Fitting an antibody to an acidic, aromatic site on a phage protein

This site on a phage protein poses a mixed chemical problem. Acidic side chains, which need water or polar partners, lie among aromatic rings, a partly greasy helix and glycine-rich loops. A binder has to cover that surface without stranding its polar groups.

Target: MTNLYDETVEILEIHDKTIADIEYIGSSETKINTNKALELMKKTNYHSGYGGQEIADNLMIKGNGFIMTRGEYDGSEWWDYMQTDPSLPQVERDVKSFKTNRGWDSLEGINGLEDTKND

Starting antibody Fv: VH: QVQLQQSGPRLVRPSQTLSLTCAISGDSVSAEVTSWTWIRQSPSRGLEWLGYTFYYIIWYDDYAVSVKSRITVNPDTSRNQFTLQLNSVTPEDTALYYCARKSPEDLGGGGVFNYWGQGTLVTVSS VL: QSALTQPASVSGSPGQSITISCTGTSSDIGDYDYVSWYQQHPDKAPKVLLYEVSKRASGVSSRFSGSKSGNTASLTISGLQAEDQADYHCSSINDEKELVFGGGTKLTVL

This is the structural model for those sequences.
């Protein structure tokens, strides 16, 4: 059983955001008071893996520099996260390919451009 | 060619924790939205779904109501496996335990499994 | 006990057709198309035969067919063969999003 509030907090934390960064909860058609929406999310438990999508399929969260939308595939559902104002590098790099045969690789991994500052 | 190889003890004493491991080859445990599941079978209850985990940005899980207070399914990405941990076992937990992967043909979300481990018979007895 | 009801046993002779029923509630079966069927030979893991009521899994003979009417799903095996002797299990997803199984049916081929 997935709690929607706990899920939201975990997704935000992975992206260095908090509940305080939320500016909008609702859909493109419906705005909800943010505090009331958060309280309702704390009471919202759902099954993420089987059956049909339970969470409203157009539910969204918008905040400073991000949008979260509902993803679904094959009966499983989750929060998708999109950064809307990324801090982008100024220096251009040469890239030889956008495609990998390995699957699930980054642009930097494909092209050998990975930064080593975490070694 | 997904293959699931089970390991773990065959005898567990009442009140102890049952721990089983399912090693995966031909796929990744962190493959997006791929359900890694435990199912058990006993003469008295037949097949019984226990719980799953899957990955998308974070790990999601769910458990059968009958065991949800005692069960954890844990992924291990470094070893490409997942585990069942069932606490406070009783003789009623005696069963043949299977791990399973959701079929890629199951587009409707019906919980269809065509990749199964070999089974591990676990006896809970003093 | 099992959430879905199956007959404990059925029997048939080679070449005949047999049907195994799987009955639940509207929340188990009637409202949804999540019914799956599994074949299980002794000492083997279950093998999926059908999913979404009537769709055959890859490599499964057309002798296996499925249907649903109201709250009852059915597996039909035509042209019965000795190797069809096995246990058969139905499953579904209910309103509580739990995967539920029938109690299983032992098929004997005479």

No binder here has been made or tested; all structures and binding effects are predictions. Numbering is sequential along each chain, with no antibody scheme. Binder residues are marked VH or VL, and unmarked residues are the target's. Each design is built on and compared with the reference, the best design so far.

Problem: VH I58, in CDR-H2, rests against helix residues E7, E10 and I11. With VH I58→H, would predicted binding get stronger?

Solution: No, it weakens, and no reliable pose emerges. Polar histidine may be a poor substitute for hydrocarbon packed against this helix.

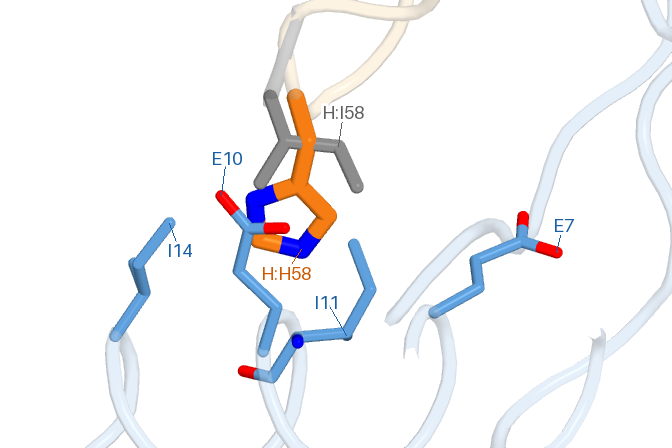
VH I58→H overlaid on the reference pose, with the old side chain gray, the new one orange, and target E7, E10, I11 and I14 blue. These views use one predicted model apiece and draw its polar contacts as dashes; the discussion ignores those that don't recur across predictions.

Problem: VH Y60, in CDR-H2, touches T2, S48 and W78 and hydrogen-bonds to E7. Does VH Y60→L leave predicted affinity intact?

Solution: No, it drops. The pose is uncertain, but leucine probably cannot replace the broad ring and its hydroxyl.

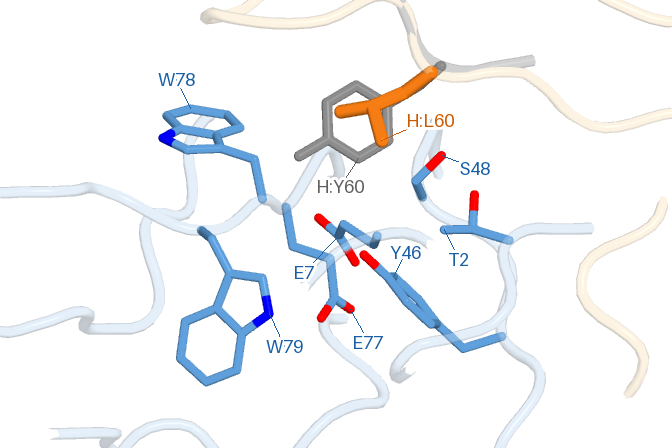
VH Y60→L with target T2, E7, S48 and W78.

Problem: VH V33 in CDR-H1 contacts W78, and VH I57 in CDR-H2 contacts I11. Does VH V33→W with VH I57→E weaken or strengthen the modelled association?

Solution: It weakens it, leaving no dependable pose. A charge beside greasy I11 or tryptophan's bulk could be responsible.

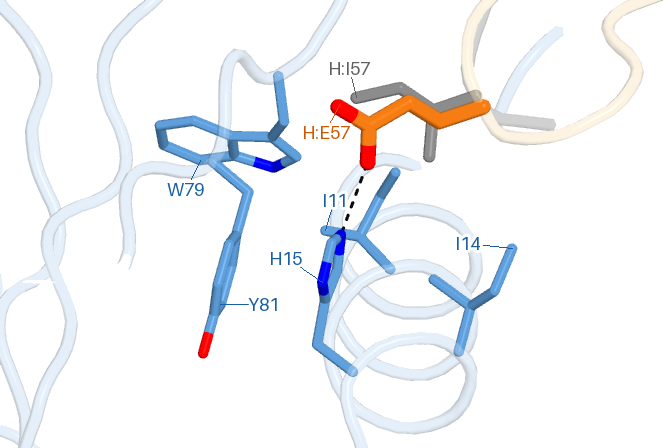
VH I57→E with target I11, I14 and H15.

Problem: VH Y52, in CDR-H2, lies against G49 and Y50 and hydrogen-bonds to the G49 backbone; VH I58 meets the helix. Would I regret ordering VH Y52→R with VH I58→R?

Solution: Probably; predicted binding gets worse. The geometry is unresolved, but positive charge seems not to repay the lost packing, even near acids.

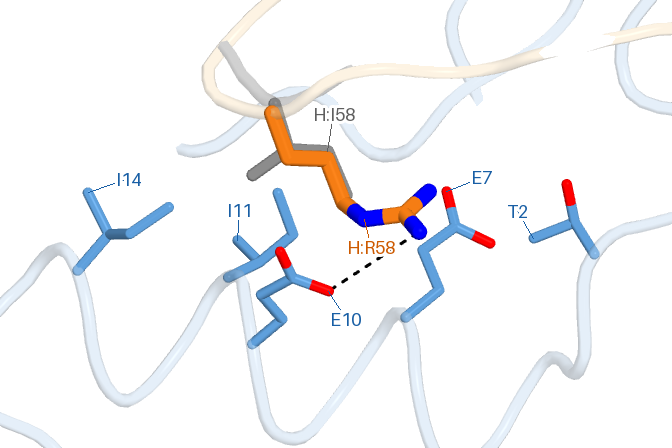
VH I58→R with target E7, E10 and I11.

Problem: VH K102 in CDR-H3 forms a salt bridge with D74, while VL K97 in CDR-L3 touches H47, G51 and E54. In which direction do VH K102→Y and VL K97→S push binding?

Solution: Downward, in the prediction, with no trustworthy pose. Removing two lysines near acids plausibly costs electrostatic attraction.

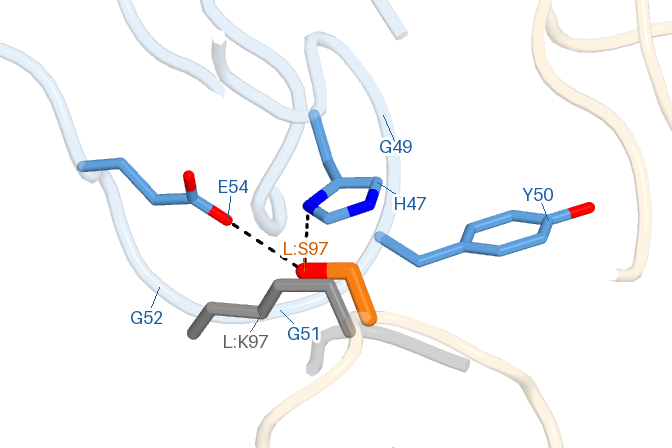
VL K97→S with target H47, G51 and E54.

Problem: VL Y34, in CDR-L1, leans on G51. If the binder carried VL Y34→D, would it bind more strongly?

Solution: No, predicted binding stays about the same, and the reference stands. The aspartate finds no steady partner, while framework VH W49 gains a hydrogen bond to Y50. The ring appears dispensable here.

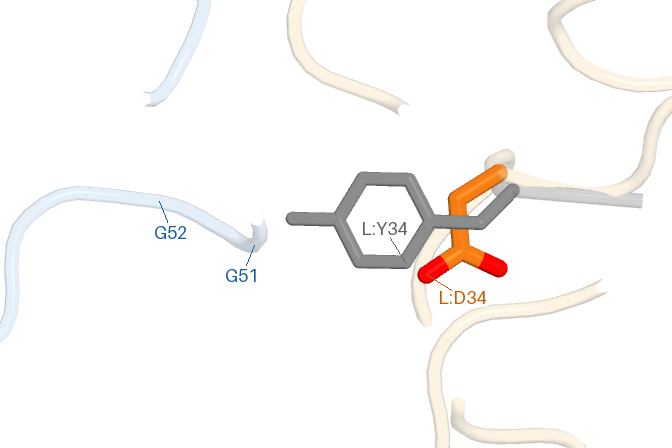
VL Y34→D with target G51 and G52.

Problem: VH I58 and VH Y60 together cover helix residues E7, E10 and I11, plus W78. Does VH I58→Q with VH Y60→R leave affinity intact?

Solution: No, computed affinity falls, and the binder cannot be placed confidently. Flexible polar side chains probably fill this patch poorly.

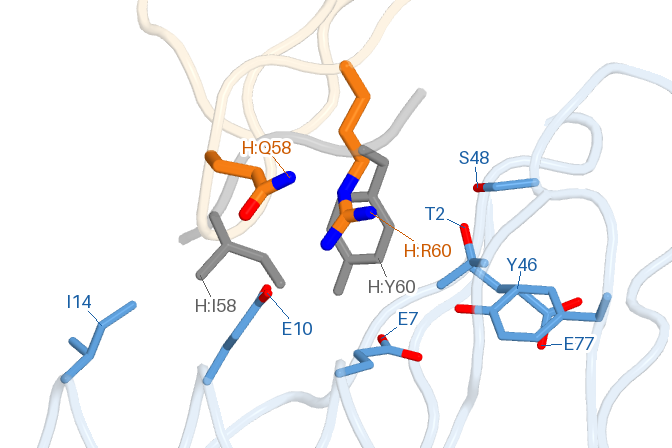
VH Y60→R and VH I58→Q with target T2, E7, E10 and S48.

Problem: VL E96, in CDR-L3, only grazes H47. Does VL E96→D weaken or strengthen the association?

Solution: Neither, as modelled, so it is not kept. The aspartate hydrogen-bonds to H47 through its backbone, which may make side-chain length unimportant.

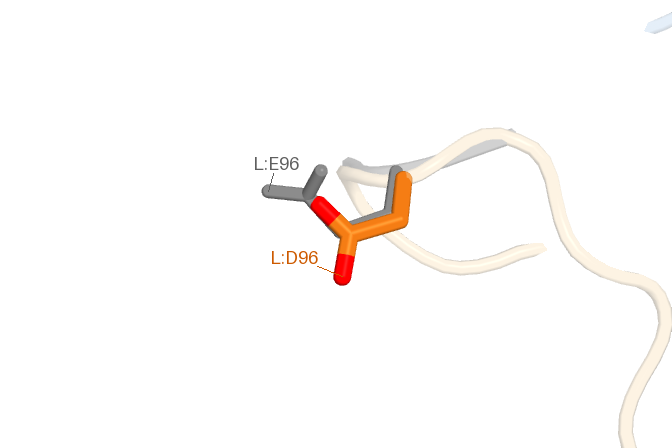
VL E96→D, with no target residue near enough to draw.

Problem: VH Y56 in CDR-H2 presses on W78 and hydrogen-bonds to D80; VH S103 in CDR-H3 brushes D74. Would I regret ordering VH Y56→F with VH S103→K?

Solution: Probably; binding is predicted to worsen, and the pose is unclear. Phenylalanine cannot hydrogen-bond to D80, though the lysine could also be at fault.

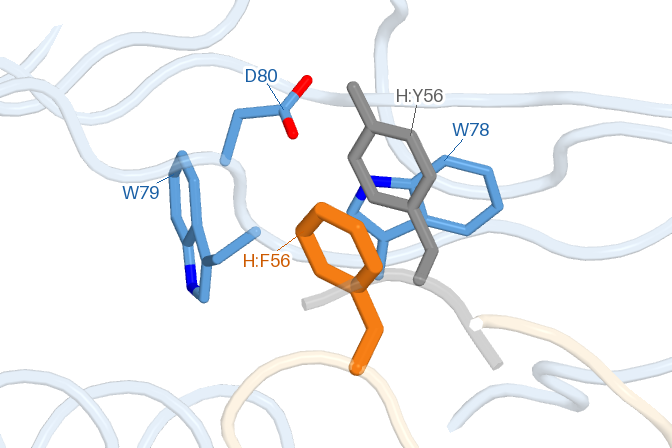
VH Y56→F with target W78, W79 and D80.

Problem: VH V33 touches W78, while VL L99 in CDR-L3 has no consistent target contact. Which way do VH V33→Y and VL L99→K push predicted binding?

Solution: Sharply upward, making this the new reference. The tyrosine spans Y73 and W78, and the lysine lies against Y50. VH D106 gains packing and a backbone hydrogen bond with Y73, and VH K102 bonds to S76. Wider coverage of the target's rings probably helps, though neither mutation can be credited alone.

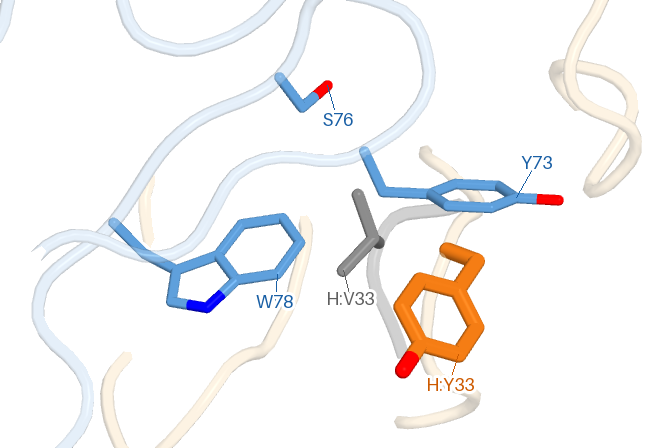
VH V33→Y with target Y73, S76 and W78.

Problem: VH L107, in CDR-H3, hydrogen-bonds to D74 through its backbone. With VH L107→M, would binding get stronger?

Solution: Yes, it is predicted to, and the mutation joins the reference. The backbone bond persists, while VH K102 trades its S76 bond for a salt bridge with D74. The loop may settle differently; methionine's own contacts do not explain the gain.

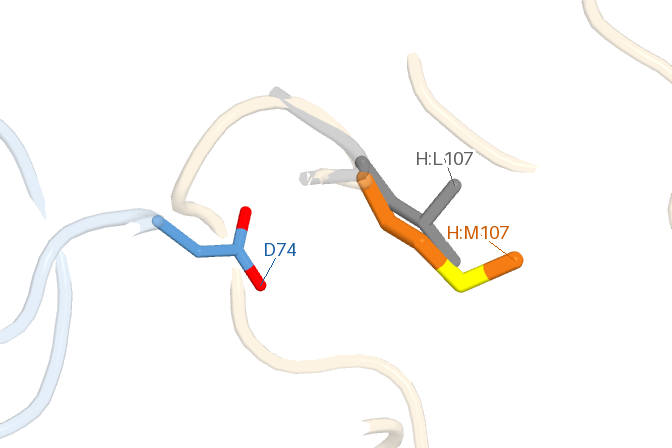
VH L107→M with target D74.

Problem: In CDR-H3, VH E105 skims Y73 and D74, and VH F113 skims Y50. Does VH E105→Y with VH F113→G leave affinity intact?

Solution: No, predicted affinity drops steeply. The tyrosine reaches target W104, the glycine makes no lasting contact, and VH P104 and VH D106 lose backbone bonds to Y73. Either mutation might disturb the loop's shape.

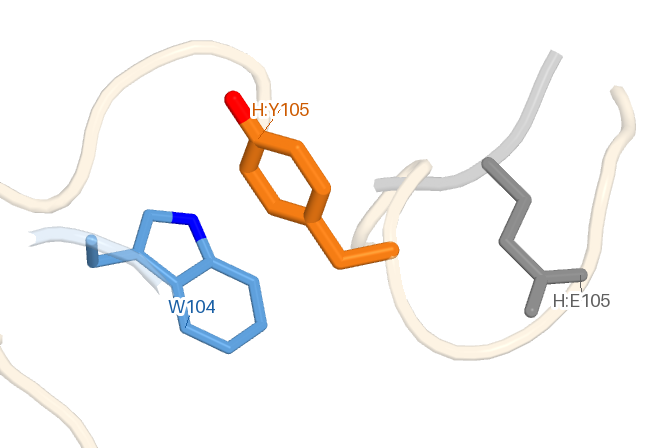
VH E105→Y with target W104, the reference binder overlaid on the new pose.

Problem: VH Y56 contacts W78 and D80, and the backbone of VH P104 in CDR-H3 bonds to Y73. Does VH Y56→H with VH P104→T weaken or strengthen the modelled association?

Solution: It strengthens it, and both carry forward. Histidine hydrogen-bonds to both W78 and D80, threonine keeps the Y73 bond, VH F54 gains contact with S76, and VH K102 bonds to the D74 backbone. Better polar pairing or a less constrained loop could explain this.

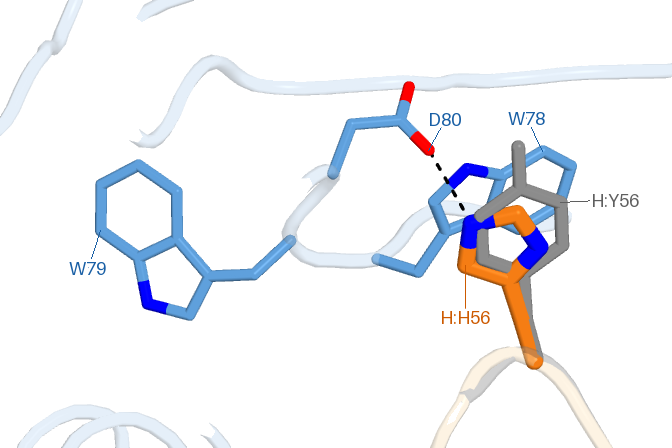
VH Y56→H with target W78, W79 and D80.

Problem: VH I58 now covers E7, E10, I11 and I14, while VH S103 hardly reaches D74. Would I regret ordering VH I58→V with VH S103→R?

Solution: Probably; predicted binding gets much worse. Valine loses E7, and arginine only brushes D74. VH K102 swaps its salt bridge for an S76 bond, and CDR-H3 loses backbone bonds to Y73 and D74. Thinner helix packing and a crowded loop are both plausible causes.

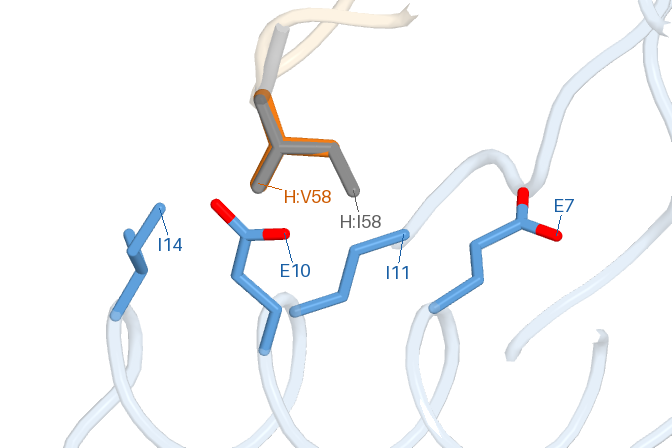
VH I58→V with target E7, E10, I11 and I14.

Problem: VH I57 sits against I11 and D80; VH Y60 touches T2, S48 and W78 and bonds to E7 and the W79 backbone. Where do VH I57→S and VH Y60→R push predicted binding?

Solution: Far downward. Serine scarcely reaches the helix. Arginine keeps W78 and forms a salt bridge with E7 but loses T2, S48 and W79, while VH H56 loses its D80 bond. The new charge pair and scattered gains elsewhere apparently cannot compensate.

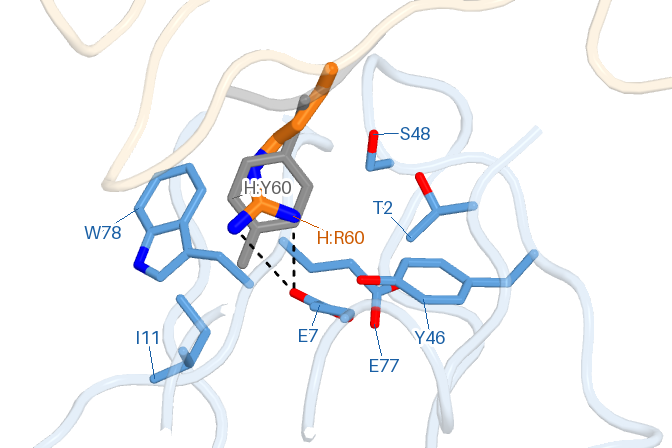
VH Y60→R with target T2, E7, S48 and W78.

Problem: VH Y60 bridges E7 and W78, and the backbone of VH G108 in CDR-H3 bonds to D74. With VH Y60→W and VH G108→R, would binding get stronger?

Solution: No, it is predicted to weaken greatly, with no convincing pose. Tryptophan may be too large, or the loop may need glycine's flexibility.

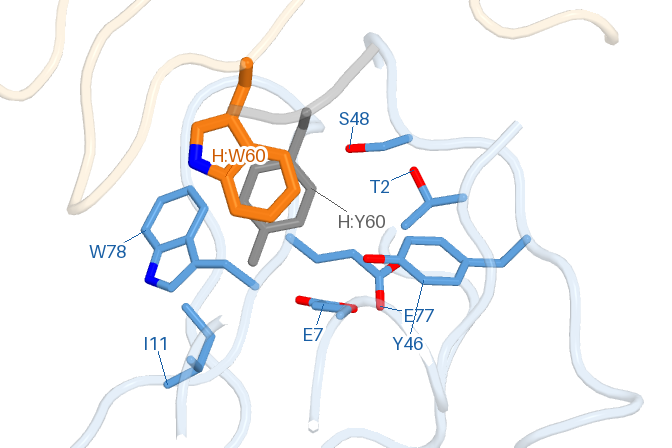
VH Y60→W with target T2, E7, S48 and W78.

Problem: VH Y52 hydrogen-bonds to S48 and the G49 backbone, while VH G110 in CDR-H3 lightly touches Y50. Does VH Y52→L with VH G110→W leave affinity intact?

Solution: No, computed affinity plunges. Leucine still meets G49 and Y50 but makes neither bond. Tryptophan covers Y50 and G51, yet VH Y33 loses W78, VH I58 loses E7, and VH K102 loses Y50. Missing bonds or added bulk may shift the interface.

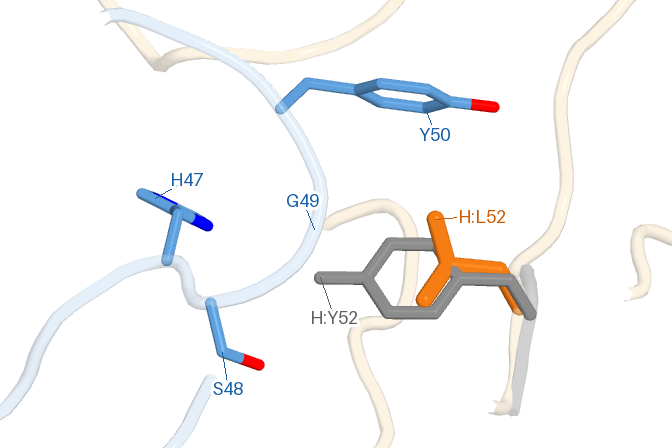
VH Y52→L with target H47, S48, G49 and Y50.

The best design carries VH V33→Y, VH Y56→H, VH P104→T, VH L107→M and VL L99→K, and is predicted to bind far better than the start.

Its sequence: VH: QVQLQQSGPRLVRPSQTLSLTCAISGDSVSAEYTSWTWIRQSPSRGLEWLGYTFYHIIWYDDYAVSVKSRITVNPDTSRNQFTLQLNSVTPEDTALYYCARKSTEDMGGGGVFNYWGQGTLVTVSS VL: QSALTQPASVSGSPGQSITISCTGTSSDIGDYDYVSWYQQHPDKAPKVLLYEVSKRASGVSSRFSGSKSGNTASLTISGLQAEDQADYHCSSINDEKEKVFGGGTKLTVL

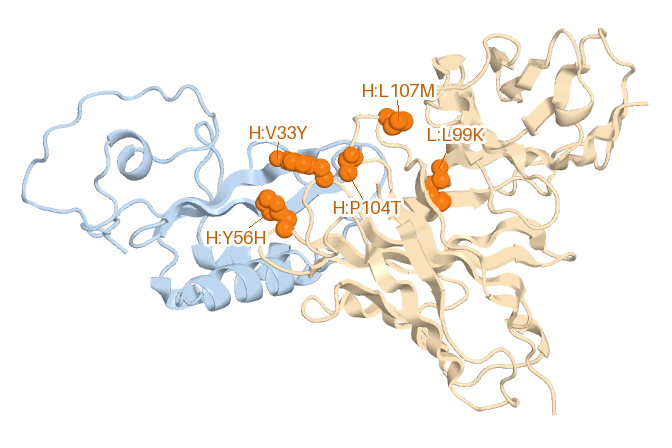
The final complex, with the target pale blue, the binder pale orange, and side chains that differ from the start as orange spheres.

So what does this target want? The predictions favor hydrophobic isoleucines at VH 57 and VH 58 against the helix, and rings that both pack and hydrogen-bond: VH Y60 between E7 and W78, VH Y52 at S48 and G49, and VH H56 at W78 and D80. They also favor the pairing of VH Y33 across Y73 and W78 with VL K99 on Y50. Around Y73 and D74, they prefer the VH K102 salt bridge and a CDR-H3 that offers its backbone, as it does with VH T104 and VH M107.

The predictions argue against trading CDR-H2 packing for charge just because the target is acidic, and against putting large side chains at VH 103, VH 108 or VH 110. Most of these preferences rest on paired mutations, so the firmest are those with support from single changes: keep VH I58 and VH Y60, and use VH M107.